Substitutions in a nanobody against a UPF0033 domain-containing protein

Our target is a UPF0033 domain-containing protein from unclassified Acidobacteriota.

Target sequence: MNVPVRPDEVLDAVGLYCPVPIIRTAERIRAMAAGRILEVVSDDRVILVDMPAWCRSAGHEYLGHAQNGREYRLFVKKNRRREKTP

Starting nanobody, numbered sequentially along the chain: QVQLVESGGGLVQPGGSLRLSCAASGFDFNFYYMNWVRQPPGKGLEWVSDIKHDGSSTTYADSVEGRFTIIRDNDKKMVYLQMTSLKTEDTAVYYCARGALAFIINPTESDLVYEGQGTQVTVSS

Predicted starting complex, target first:
Amino acid sequence: MNVPVRPDEVLDAVGLYCPVPIIRTAERIRAMAAGRILEVVSDDRVILVDMPAWCRSAGHEYLGHAQNGREYRLFVKKNRRREKTP
Amino acid sequence: QVQLVESGGGLVQPGGSLRLSCAASGFDFNFYYMNWVRQPPGKGLEWVSDIKHDGSSTTYADSVEGRFTIIRDNDKKMVYLQMTSLKTEDTAVYYCARGALAFIINPTESDLVYEGQGTQVTVSS
């Protein structure tokens, strides 16, 4: 999927193996404002399975990925979570 | 890179038993659900069983419940499938597959990851 996306933040996860890139993404997304886009850069092929699945489970939008050589650039948009409170 | 190596298949008579093994590497095994799936001759993949990352929960397809037991050994990074009361319908190539990242990804929302060649189980008189 080729999505023309300008990220608001970049997380460098090159050299990290699953599940670490997903955990790092979750931590960074928690600190971001809703509607912002995070680019995650990884060289672990199985992130292409885990990231979309995590986005579905966490309620965030997976915008797709691009490949640059041996690296993957994954784009995630933080959705507004449904509030448990207030 | 994820590696999954299945073994332990063979030829067995109906009513017999076998134990399949799967050696895992290339990911942090202790954080993931693990699964067995099978492909009967001329058919698509059929899910068989899964086991939670810590072994605390297992589920089975209706066709194997009560006959098969999935087991994991997190120290050795191994998954097993203990099969008993085997039927001719159990004939298939069996694969292990990495499932969802526990507590962070819902099991139903993650695709399975397959890497192995599988191991052939043949149940024949």

Every structure and outcome here is a computer prediction, and none has been measured.

1. We begin with Thr108→Leu, at a binder threonine that has no lasting contact with the target. This candidate is a better predicted binder and becomes the parent sequence, on which we build. Leu108 rests against the target's Arg56, probably using the nonpolar stem of the arginine. Its neighbours shift too: Ile105 leaves target Asp50, Ala53 and Trp54 and makes a backbone hydrogen bond to target Ser57, against which both Ile104 and Ile105 now lie.

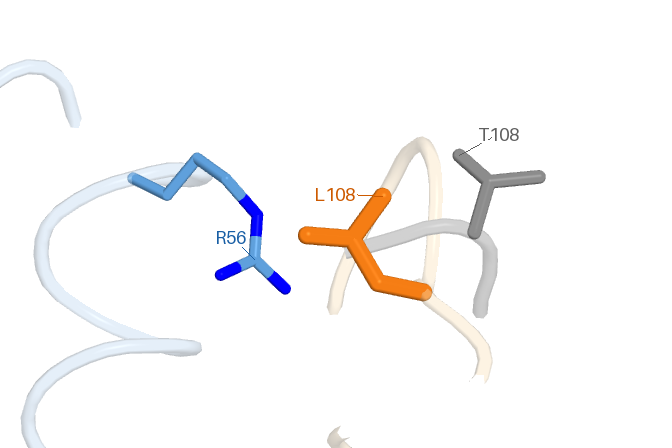
Thr108→Leu beside target Arg56, with the old side chain in gray, the new one in orange and the target in blue. The close-ups each come from a single predicted structure, whose polar contacts are dashed; the text goes by what most predictions agree on, which may be fewer bonds.

2. Phe31→Asn replaces a ring that lies against the target's Pro19 and Ile23. The result is a far poorer predicted binder, and we keep the parent sequence. The nanobody can no longer be placed reliably on the target. A small polar amide presumably cannot cover these nonpolar side chains as the ring does.

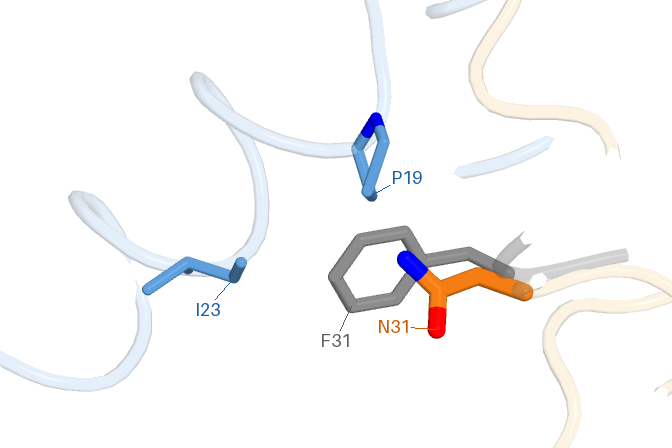
Phe31→Asn, with target Pro19 and Ile23.

3. Next is Ile105→Pro, where the isoleucine touches target Ser57 and hydrogen-bonds to it through the backbone. Proline gives a poorer predicted binder, so isoleucine stays. Pro105 only grazes Ser57, and the binder's Leu101 loses contact with target Ile22. Proline has no backbone NH and restricts the chain's shape, and either property could cost the hydrogen bond.

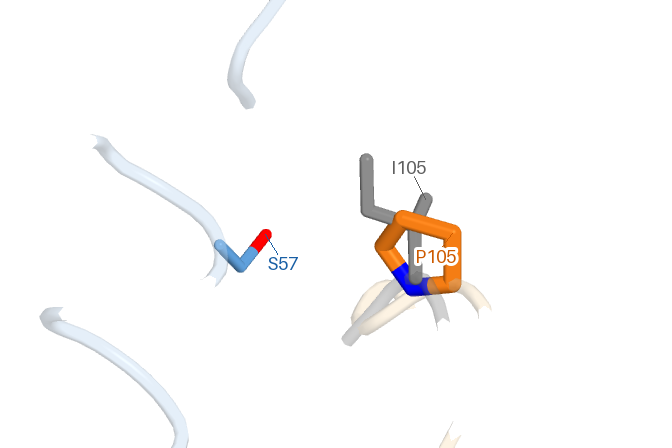
Ile105→Pro next to target Ser57.

4. This candidate combines Tyr32→Pro and Val113→Pro. The tyrosine contacts target Pro19 and Asp50, with a hydrogen bond to the latter, while the valine sits against target Val49. Together they make a far poorer predicted binder, and neither is kept. No dependable model of the complex emerges. Lost contacts or backbone strain could be responsible, and this pair alone cannot tell us which position matters.

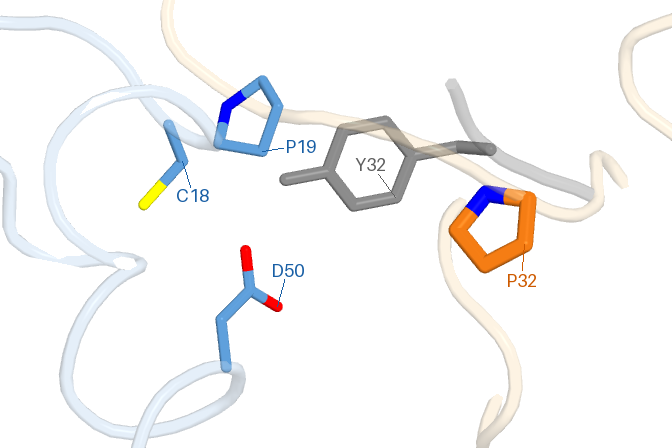
Tyr32→Pro, overlaid on the parent's pose, with target Cys18, Pro19 and Asp50.

5. With Arg98→Asn, we change an arginine that leans on target Val46 and forms a salt bridge with target Asp50. The candidate is a far poorer predicted binder and is set aside. Its placement is uncertain, but the chemistry suggests a reason: asparagine is neutral and much shorter, so it supplies neither the charge nor the reach.

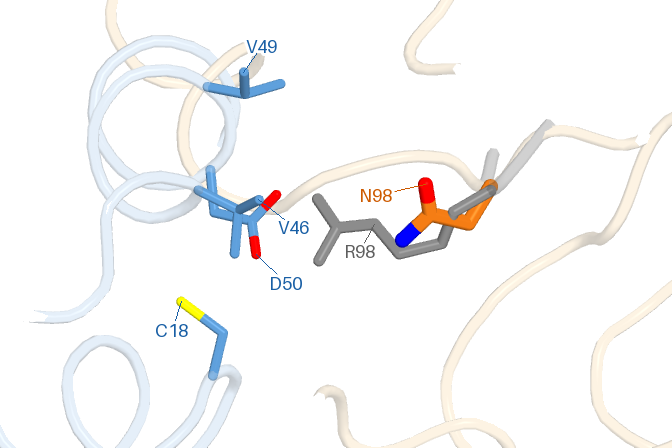
Arg98→Asn, overlaid on the parent's pose, with target Cys18, Val46, Val49 and Asp50.

6. Now take Tyr32→Ala alone, at the tyrosine that touches target Pro19 and hydrogen-bonds to target Asp50. We get a far poorer predicted binder, and the parent sequence stands. There is no trustworthy pose to inspect. Since alanine is easy on the backbone, the missing ring and hydroxyl are the likely cause, and they were missing from the proline candidate too.

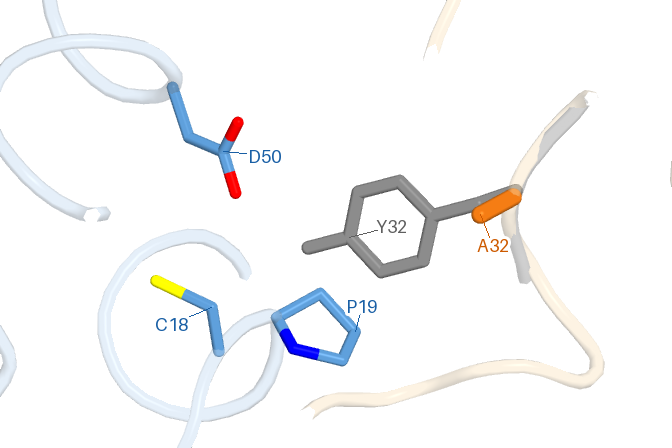
Tyr32→Ala, overlaid on the parent's pose, with target Cys18, Pro19 and Asp50.

7. Val113→Ala shortens the side chain that meets target Val49. A far poorer predicted binder results, so valine remains. The modelled complex becomes unreliable with just two methyl groups removed. They probably fill space against the target's helix, though they may also support the binder's own loop.

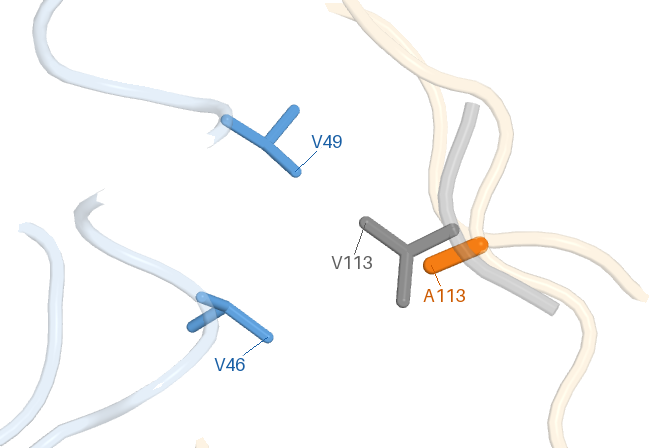
Val113→Ala, overlaid on the parent's pose, with target Val46 and Val49.

8. Here we pair Asp28→Leu with Ile105→Val. Asp28 shares a backbone-to-backbone hydrogen bond with target Cys18, and Ile105 has its contact and backbone hydrogen bond with target Ser57. The pair yields a better predicted binder, and both substitutions enter the parent sequence. Those interactions all survive, and Leu28 adds contact with target Pro19 and Val20. Leucine plausibly suits this nonpolar patch better than a carboxylate, but we cannot separate its contribution from the valine's.

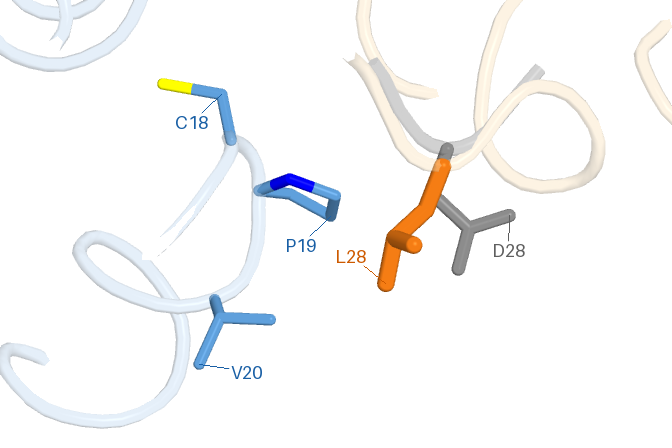
Asp28→Leu, with target Cys18, Pro19 and Val20.

9. Phe27→Met comes together with Val105→Thr. Phe27 only brushes target Tyr17 and Cys18, while Val105 lies against target Ser57 and bonds to it through the backbone. This is a poorer predicted binder, and we keep neither change. Met27 finds no stable contact, Thr105 trades its packing for an extra hydrogen bond to Ser57, and the binder's Tyr32 stops packing against target Asp50. Either substitution could be responsible, and the added hydrogen bond does not rescue the pair.

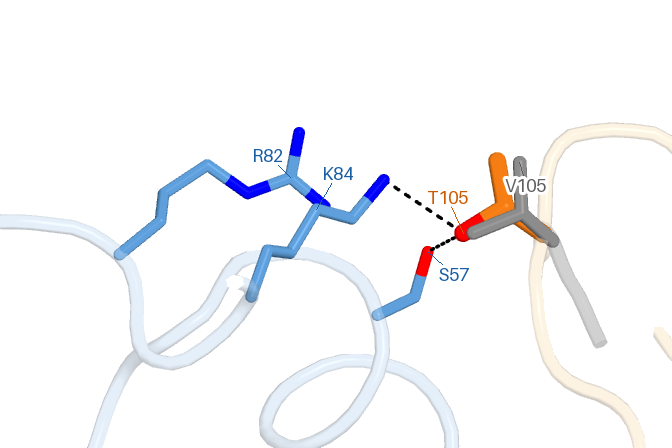
Val105→Thr, with target Ser57, Arg82 and Lys84.

10. Consider Leu101→Phe with Phe103→Lys. Leu101 contacts target Pro19, Ile22 and Asp50, and Phe103 rests against target Trp54. The combination is a far poorer predicted binder and goes no further. Without a reliable pose we can only suggest causes: phenylalanine may crowd the leucine's space, or a charged lysine may be a poor partner for the nonpolar surface around the tryptophan.

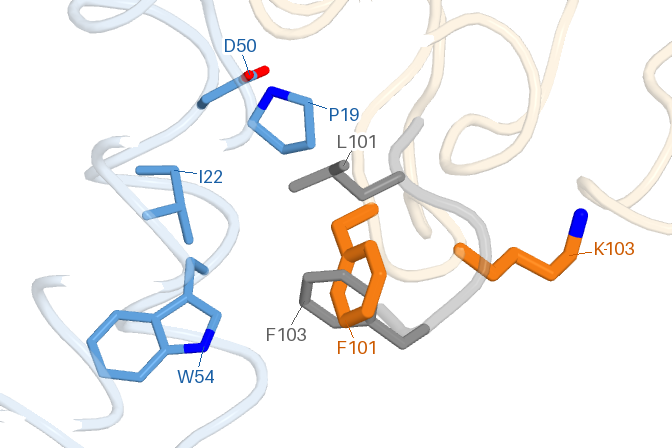
Leu101→Phe and Phe103→Lys, with target Pro19, Ile22, Asp50 and Trp54.

11. Pro107→Gly and Asp111→Gly both lie near target Arg56, which the proline grazes and the aspartate holds in a salt bridge. They produce a far poorer predicted binder, leaving the parent sequence unchanged. The nanobody has no well-defined position on the target. The charge pair is gone, and two glycines may also make the loop too flexible.

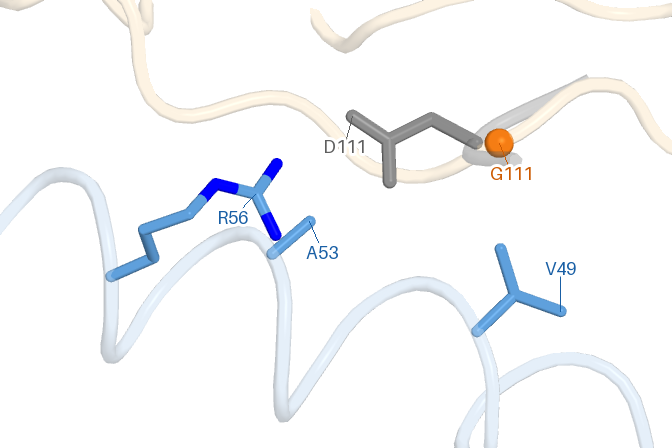
Asp111→Gly, overlaid on the parent's pose, with target Val49, Ala53 and Arg56.

12. In Val105→Ser with Asp111→Leu, we change the valine that engages target Ser57 and the aspartate paired with target Arg56. This candidate is a poorer predicted binder and is dropped. Ser105 only skims target Ser57 and Lys84, and Leu111 hardly reaches target Val49. Elsewhere in the binder, Leu108 leaves Arg56, Glu109 gains a backbone hydrogen bond to that arginine, and Phe103 meets target Ile22. The loop seems to rearrange without recovering what it loses, though we cannot assign that to one substitution.

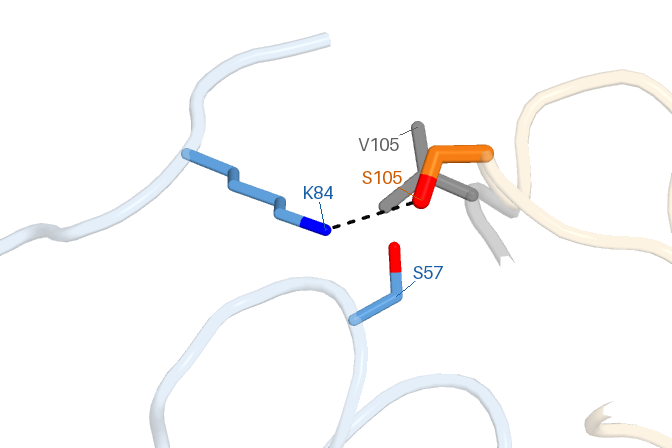
Val105→Ser, with target Ser57 and Lys84.

13. Phe27→Leu alters only the ring at the fringe of target Tyr17 and Cys18. It gives a far poorer predicted binder, so phenylalanine stays. Leu27 touches the same residues just as lightly, the binder's Gln1 gains contact with target Arg45, and its Tyr32 loses packing against target Asp50, as in the Met27 candidate. These contacts do not explain so large a drop. Perhaps the ring supports the loop that positions Tyr32.

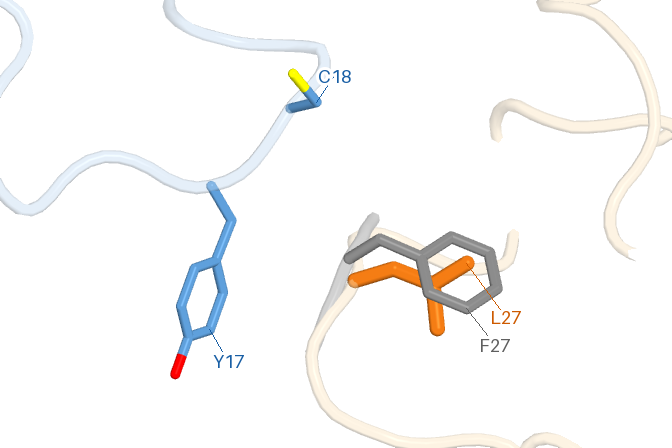
Phe27→Leu, with target Tyr17 and Cys18.

14. Phe103→Tyr adds a hydroxyl to the ring lying against target Trp54. The outcome is a poorer predicted binder, which we do not carry forward. Tyr103 gives up the tryptophan for a faint contact with target Ser57, while the binder's Phe31 and Leu101 lose target Ile23 and Ile22, respectively. The hydroxyl may fit badly here, displacing the ring and disturbing the nearby packing.

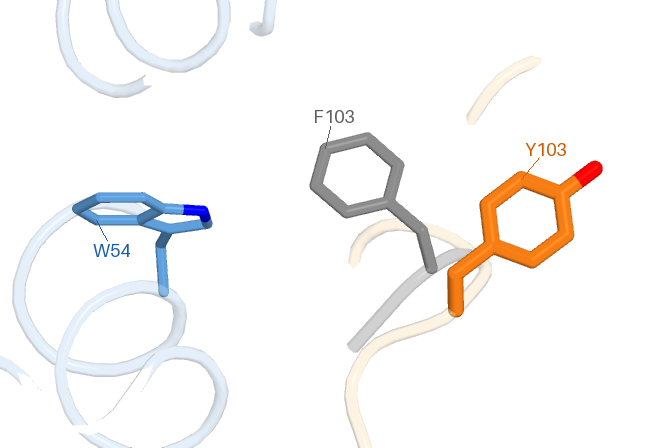
Phe103→Tyr beside target Trp54.

15. Ala100→Pro changes a binder residue with no persistent target contact. This one is a better predicted binder and becomes the parent sequence. Pro100 has no persistent contact either, so the interface offers no direct explanation. Proline may stiffen the loop in a shape that presents its neighbours well to the target.

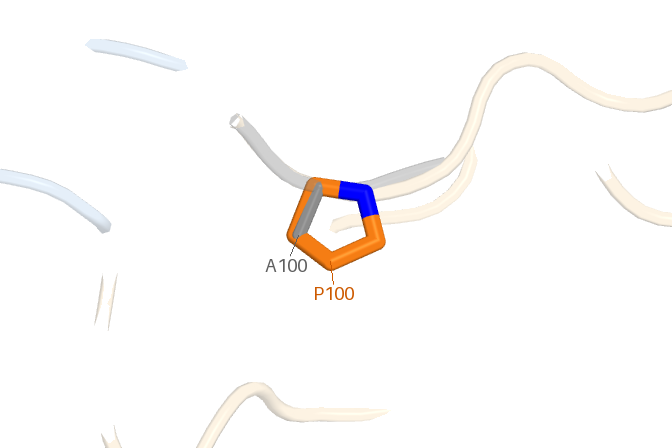
Ala100→Pro, with no target residue near enough to be drawn.

16. Leu108→Ser replaces the leucine resting on target Arg56. Serine makes for a poorer predicted binder, and we retain leucine. Like the original threonine, Ser108 fails to keep hold of the target. Both comparisons suggest that this position benefits from a larger, nonpolar side chain that can reach the arginine.

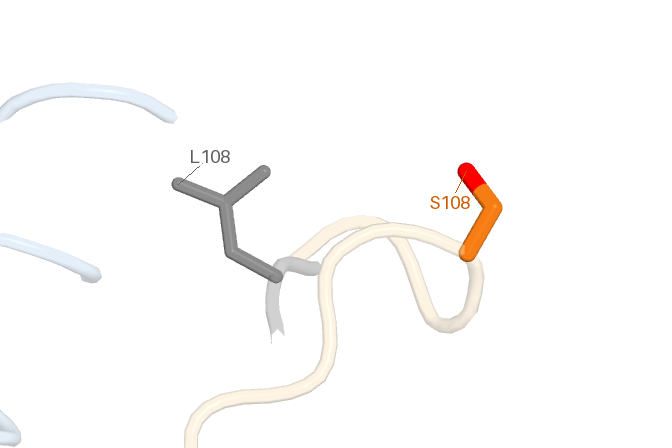
Leu108→Ser, with the parent overlaid on the new pose and no target residue near enough to be drawn.

17. With Ile104→Gln, we change an isoleucine nestled against target Ala53, Trp54 and Ser57. We obtain a far poorer predicted binder and stay with the parent sequence. The docking is too uncertain to read new contacts. A flexible, polar glutamine is probably a poor match for a stretch of helix that a branched hydrocarbon covers well.

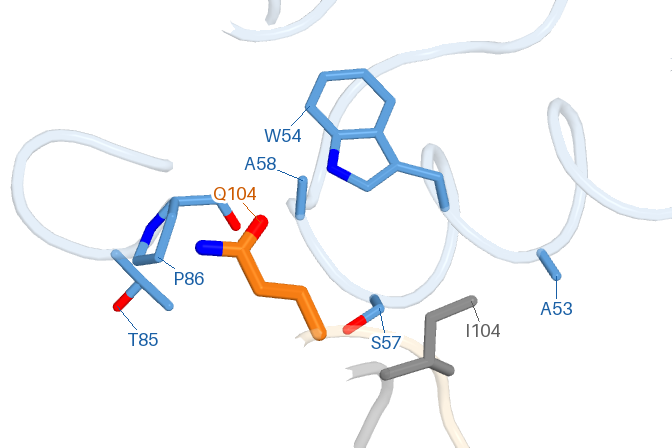
Ile104→Gln, overlaid on the parent's pose, with target residues including Ala53, Trp54 and Ser57.

18. Asp111→Met changes, by itself, the aspartate that forms a salt bridge with target Arg56. The candidate is a far poorer predicted binder and is not kept. It has no reliable placement, and the lost charge pair is a likely reason. Every candidate lacking this aspartate falls behind its parent, although the milder result with Leu111 and Ser105 suggests that the cost depends on the replacement and the surrounding loop.

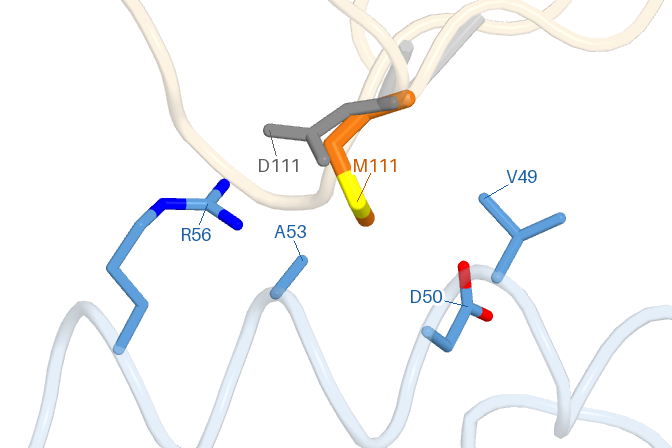
Asp111→Met, overlaid on the parent's pose, with target Val49, Asp50, Ala53 and Arg56.

The best design overall is candidate 15, which carries Asp28→Leu, Ala100→Pro, Ile105→Val and Thr108→Leu. It is a far better predicted binder than the starting nanobody, and its interface is modelled with moderate confidence.

Final sequence: QVQLVESGGGLVQPGGSLRLSCAASGFLFNFYYMNWVRQPPGKGLEWVSDIKHDGSSTTYADSVEGRFTIIRDNDKKMVYLQMTSLKTEDTAVYYCARGPLAFIVNPLESDLVYEGQGTQVTVSS

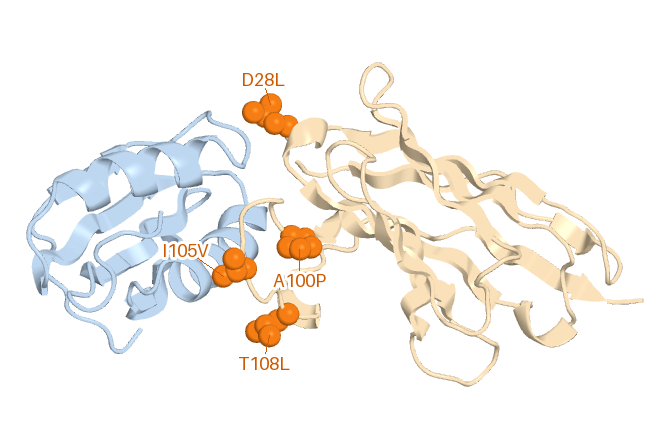
The whole final complex, with the target in pale blue, the binder in pale orange and the side chains that differ from the start as orange spheres.

So what does this target want? Along its stretch from Cys18 to Ile23, the predictions favor nonpolar cover, most clearly from the binder's Phe31. Leu28 and Leu101 also sit there, though each is tested only in a pair. At target Asp50, they favor a hydrogen-bonding tyrosine at binder position 32 and an arginine at 98, with a valine at 113 against target Val49. The binder's Val2 and Glu115 meet target Val46 and Arg45, respectively, but remain untested.

From target Ala53 to Ser57, the predictions favor hydrophobic side chains on the binder: Phe103, Ile104, Leu108, and a valine or isoleucine at 105 that preserves the backbone hydrogen bond. They also favor a negative charge at binder position 111, facing target Arg56. With little or no direct contact, the binder's Phe27 and Pro100 are preferred as well, possibly for loop shape.

The predictions argue against shrinking the nonpolar contact residues or making them polar, even by one hydroxyl, and against removing the salt bridges to target Asp50 and Arg56. Proline is favored at binder position 100, but the candidates carrying it at 105, or at 32 and 113 together, are poorer and far poorer predicted binders, respectively.